Client: The target is the bacterial heat-shock protein Hsp20.

Target sequence: MSITHDPFQGLRIFEDAVTRLMSEPRTARPWSPAVDILESENELVVKADLPDVKENDIDVQVERQTLTIRGERKFEKDENAGFHRIERSYDSFLRSFAVPSTVETEKVAAEYKNGVLTVRLPKKEAAKPRQVKIQVANGQ

Starting binder: SYYRLRRLADRMYEFLKNQGKASDPEPEKSLKRMAKHLKKLFDKFPDWTSDDIFDELALLILNA

Consultant: Every structure and binding verdict here is a prediction from a modelled interface, not a measurement.

Client: The first design makes the binder replacements N18A and D52Y. What happens?

Consultant: N18 in helix 1 grazes target R64 and T66, while D52 in helix 3 forms a salt bridge with target R29 and rests on P30. The design ranks lower, so the start stays. A18 has no steady contact, and Y52 keeps only P30. Losing the charge pair probably contributes.

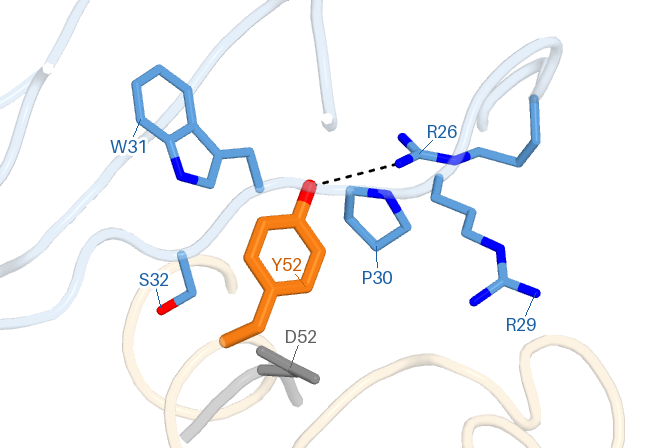
D52Y near target R26, R29, P30, W31 and S32, with the old side chain gray, the new one orange and target residues blue. Only one of the repeated predictions is pictured each time, with dashes for its possible hydrogen bonds; the description keeps to bonds found in a majority of the models.

Client: What about K40S with D47P?

Consultant: K40 in helix 2 lies against target M22, and loop residue D47 brushes target R29. Predicted affinity decreases sharply, and no reliable pose emerges. Proline may distort the loop, but either replacement could be responsible.

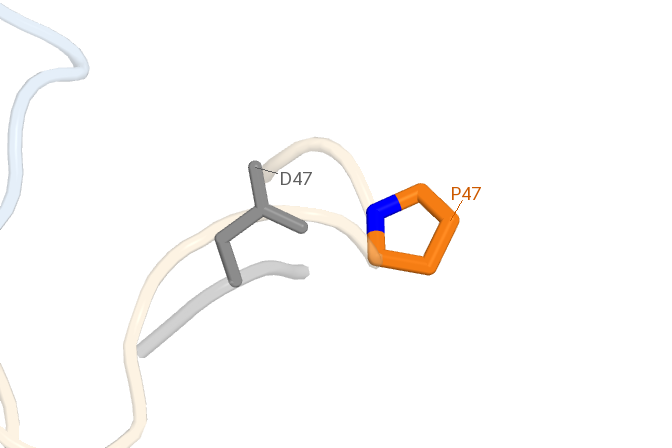
D47P overlaid on the earlier pose, with no target residue close enough to draw.

Client: And F45E with D52E?

Consultant: Loop residue F45 covers target L21 and T27, and D52 pairs with target R29. This design ranks far lower, with no dependable placement. Since D52E keeps its charge, the likelier problem is putting a carboxylate against the target's hydrophobic L21.

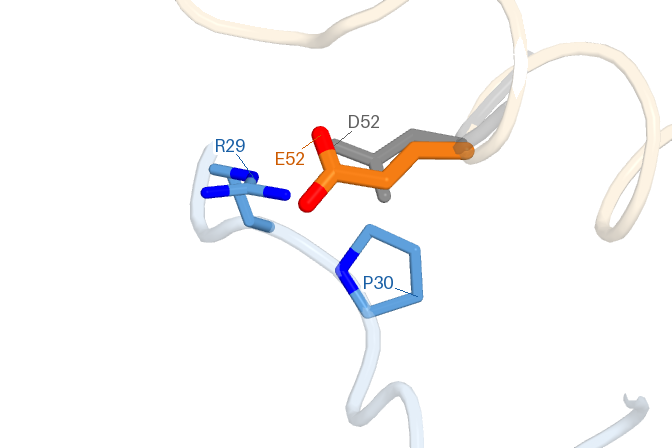
D52E overlaid on the earlier pose, beside target R29 and P30.

Client: How do E56Q and L59M fare in helix 3?

Consultant: E56 touches target L21 and P30 and pairs with R26, while L59 meets target L94. The modelled interface improves, making this the best design so far. Q56 keeps the packing without the salt bridge, and M59 stays on L94. Flexible methionine may fit better there, though neither replacement is tested alone.

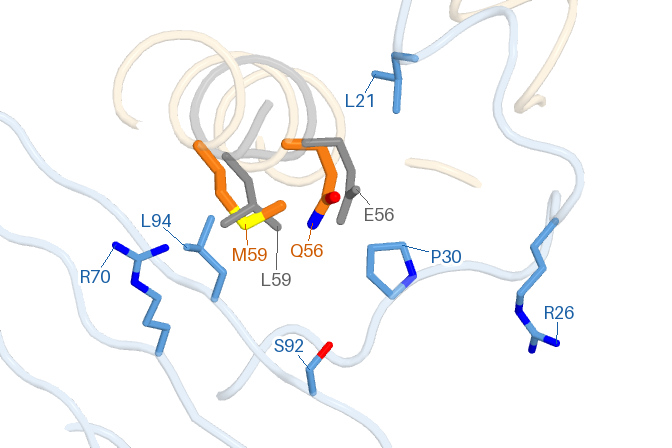
E56Q and L59M among target L21, R26, P30, R70, S92 and L94.

Client: With those carried forward, what do R33K and Q56R do?

Consultant: R33 in helix 2 contacts target L11 and pairs with E15, and Q56 sits on target L21 and P30. The combination is predicted to be harmful. K33 retains only L11, while R56 keeps L21, leaves P30 and pairs with target D91. That new bridge apparently fails to offset the losses.

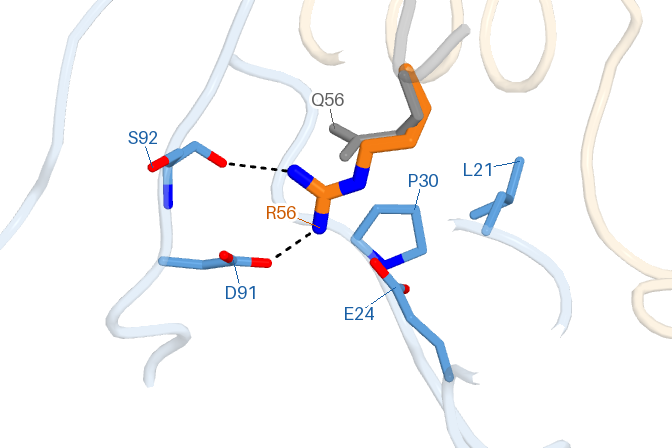
Q56R with target L21, E24, P30, D91 and S92.

Client: What about R11K and D55P?

Consultant: R11 in helix 1 skims target S96. D55 in helix 3 now contacts target L94, pairs with R95 and hydrogen-bonds to S96. The replacements are predicted to be harmless, but are not kept. K11 has no stable contact, and P55 holds only L94. The contacts don't explain this tolerance, especially as proline usually strains helices.

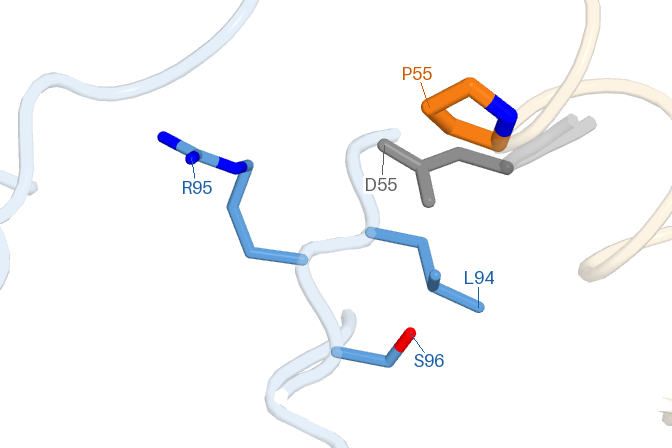
D55P beside target L94, R95 and S96.

Client: And M12I with Q56K?

Consultant: M12 in helix 1 leans on target F14, and Q56 on target L21 and P30. Predicted affinity decreases. Both new residues keep those partners, but binder I61 loses target A17. With arginine and lysine both in lower-ranked designs, position 56 may disfavor positive charge near target R26, though neither came alone.

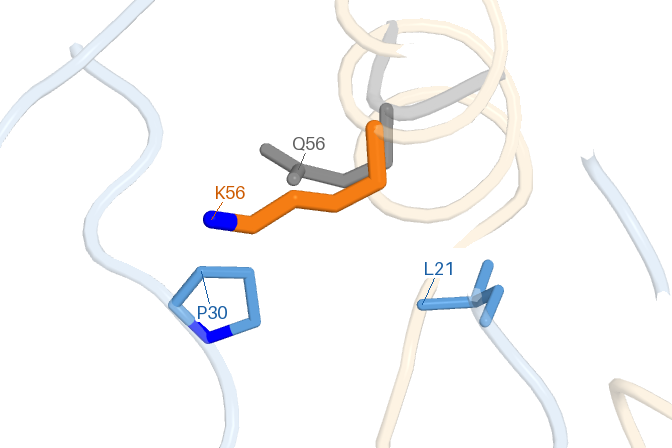
Q56K beside target L21 and P30.

Client: What follows from F15L and W48S?

Consultant: F15 in helix 1 lightly touches target T66. Loop residue W48 nestles against target L21, A28, R29 and P30, hydrogen-bonding to the backbone of T27 and A28. The modelled interface deteriorates greatly. L15 has no lasting contact, S48 only grazes R29, and binder F45's packing and D52's salt bridge disappear. The large tryptophan ring probably organizes this whole patch.

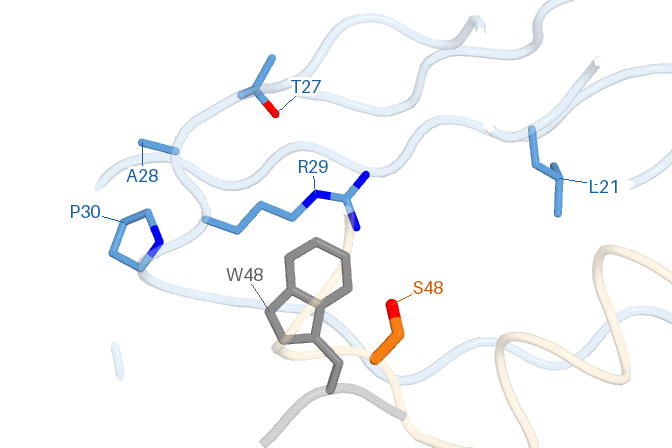
W48S with target L21, T27, A28, R29 and P30.

Client: Suppose D52K accompanies D55P?

Consultant: These aspartates pair with target R29 and R95, respectively. The design ranks far lower. The binder shifts, with K52 reaching target D91 and P55 meeting target F75 and Y90. Because D55P was tolerated earlier, reversing the charge facing R29 is the stronger suspect.

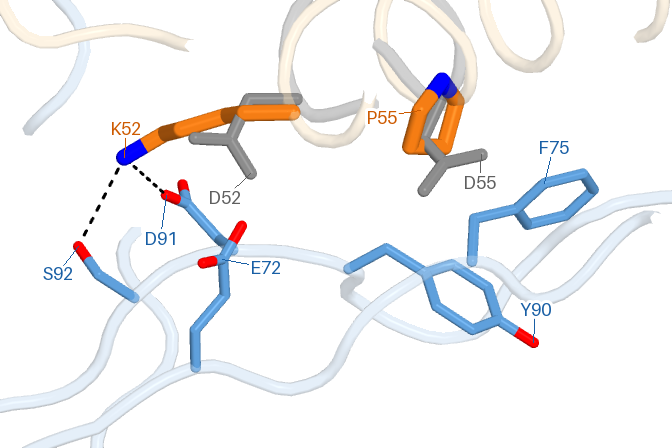
D55P and D52K, with the old binder overlaid on the new pose, near target E72, F75, Y90, D91 and S92.

Client: How about the loop replacements S23A and T49S?

Consultant: S23 brushes target H5 and P7, and T49 brushes target R29. Predicted affinity is essentially unchanged, and neither is kept. A23 still skims P7, and S49 skims R29, suggesting these peripheral contacts matter little.

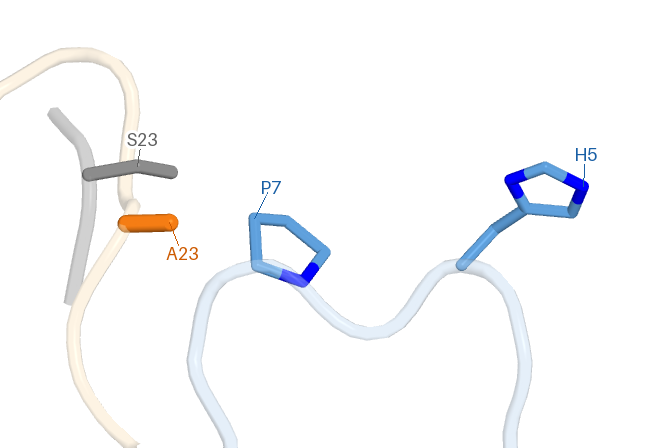
S23A near target H5 and P7.

Client: And S30Q with A58V?

Consultant: S30 in helix 2 just reaches target L11, as A58 in helix 3 does target S96. The pair is predicted to be helpful and joins the best design so far. Q30 grazes target P7 and L11, and V58 still grazes S96. Larger side chains might fill the edges better, but such faint contacts don't establish why.

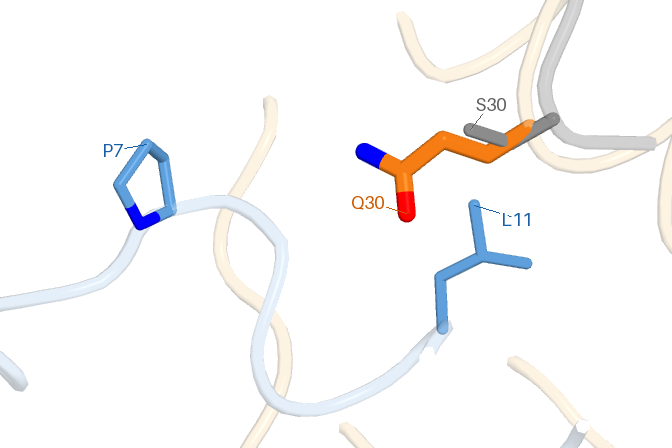
S30Q near target P7 and L11.

Client: From there, what do Y3E and L38F do?

Consultant: Y3 in helix 1 has no steady target partner, and L38 in helix 2 meets target F14. The design ranks about level and is set aside. E3 also lacks a partner, while F38 stays on F14, so that spot seems to accept a larger hydrophobic group.

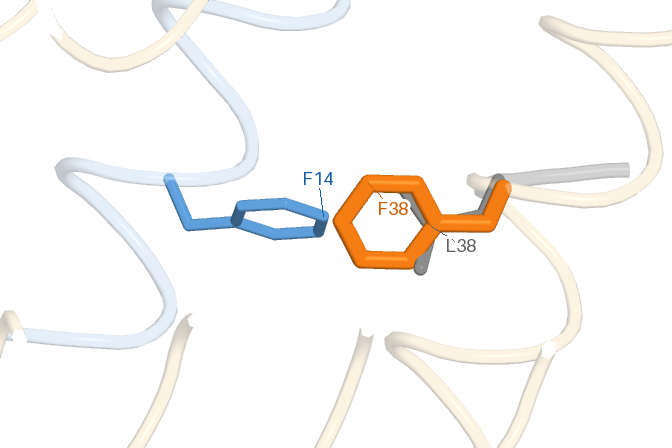
L38F beside target F14.

Client: What about E26Y and S50D?

Consultant: Neither E26, in a loop, nor S50, in helix 3, consistently touches the target. The replacements are predicted to be harmless, but are not adopted. The new residues make no steady contact either, which probably explains the indifference.

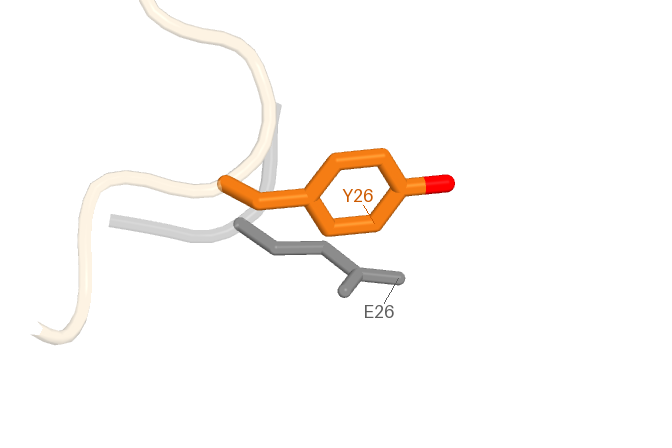
E26Y, with no target residue close enough to draw.

Client: And M34A with W48L?

Consultant: M34 in helix 2 presses on target F14, while W48 spans target L21 and the loop from T27 to P30. Predicted affinity decreases steeply, leaving no trustworthy pose. Both replacements remove hydrophobic bulk, and leucine lacks tryptophan's hydrogen-bonding ring nitrogen, so both patches may suffer.

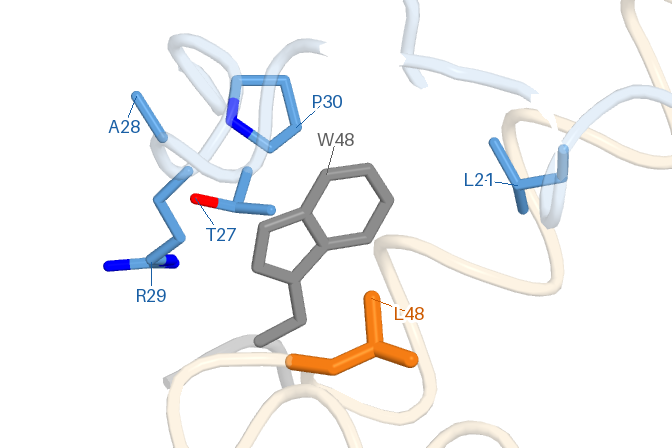
W48L overlaid on the earlier pose, with target L21, T27, A28, R29 and P30.

Client: How do N18Q and K44F compare?

Consultant: N18 now rests on target Q65. K44 in helix 2 lies along target M22 and hydrogen-bonds to the backbone of M22 and E24. The modelled interface deteriorates markedly. Q18 and F44 keep the packing, but those hydrogen bonds vanish, as do binder W48's. Phenylalanine's side chain cannot donate such bonds, which plausibly loosens the hold on the target loop.

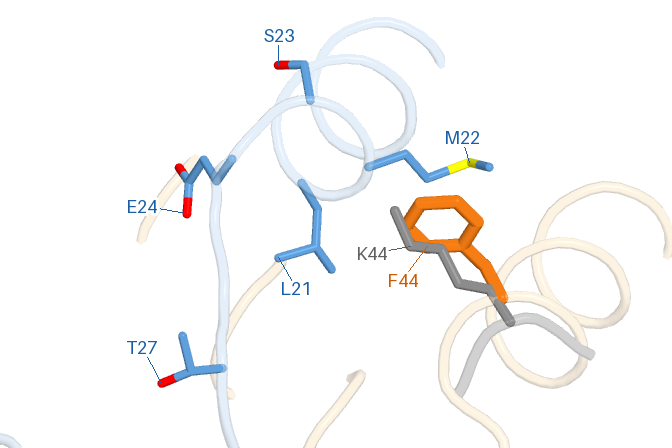
K44F with target L21, M22, S23, E24 and T27.

Client: What about F54A and D55M in helix 3?

Consultant: F54 skims target S96, and D55 engages target L94, R95 and S96. The pair is predicted to be very harmful, and the binder's placement becomes uncertain. D55P shed the same polar contacts without penalty, so their loss seems insufficient. F54 may support the binder's own fold, or methionine may fit poorly.

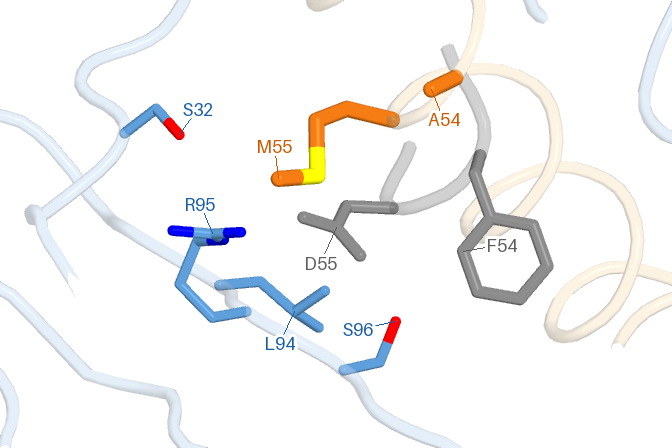
D55M and F54A overlaid on the earlier pose, near target S32, L94, R95 and S96.

Client: And D47A with D52E?

Consultant: D47 grazes target R29, while D52 pairs with it and touches target P30. Predicted affinity holds about steady, so neither is kept. A47 settles against R29, and E52 preserves the bridge and P30 contact while adding target S32. Either acid seems acceptable, which points further toward F45E in the earlier pairing.

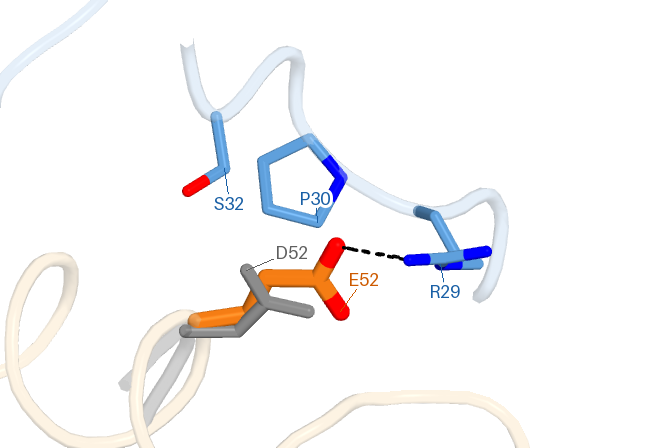
D52E beside target R29, P30 and S32.

Client: What do K21Y and Q56E do?

Consultant: Loop residue K21 shares a backbone hydrogen bond with target G10 and lies against I13, while Q56 contacts target L21 and P30. The design ranks about the same and is not adopted. Y21 keeps both interactions, and E56 regains the bridge to target R26. That hints that L59M drove the earlier gain, although K21Y clouds the comparison.

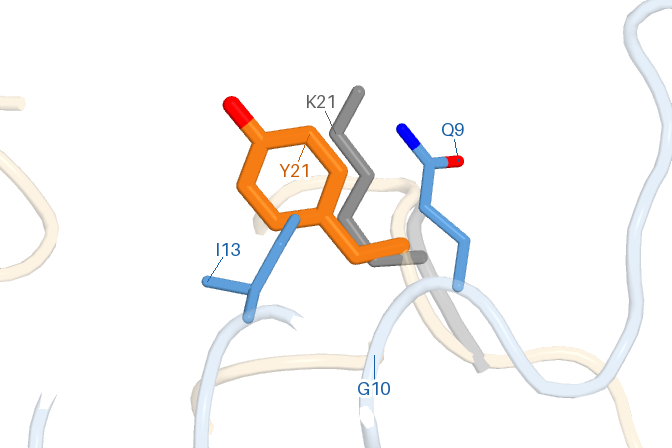
K21Y near target Q9, G10 and I13.

Client: Which design is best overall?

Consultant: The one carrying S30Q, E56Q, A58V and L59M. It ranks far higher than the start, with a confidently predicted interface.

Final binder: SYYRLRRLADRMYEFLKNQGKASDPEPEKQLKRMAKHLKKLFDKFPDWTSDDIFDQLVMLILNA

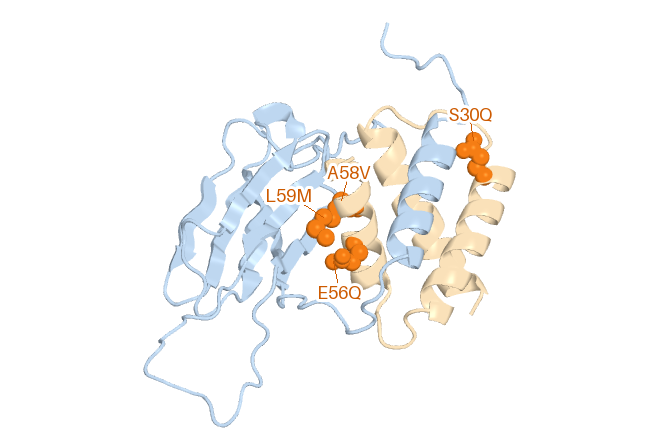
The final complex, with the target pale blue, the binder pale orange and side chains that differ from the start as orange spheres.

Client: So what does this target want from a binder?

Consultant: The predictions favor hydrophobic cover for the target's helix: binder M12, M34 and L38 around target F14, and binder L41, F45, L57 and L60 around target L21. At the helix end and following loop, they favor a hydrogen-bond donor at binder position 44, tryptophan at 48 and an acid at 52 facing target R29. They also lean toward arginine at 33 for target E15, glutamine or glutamate at 56, methionine at 59 for target L94, and binder Q30 together with V58.

They disfavor shrinking binder W48, charging position 45, placing positive residues at 52 or 56, and combining K40S with D47P or F54A with D55M. Since the replacements all came in pairs, each single-position preference remains an inference.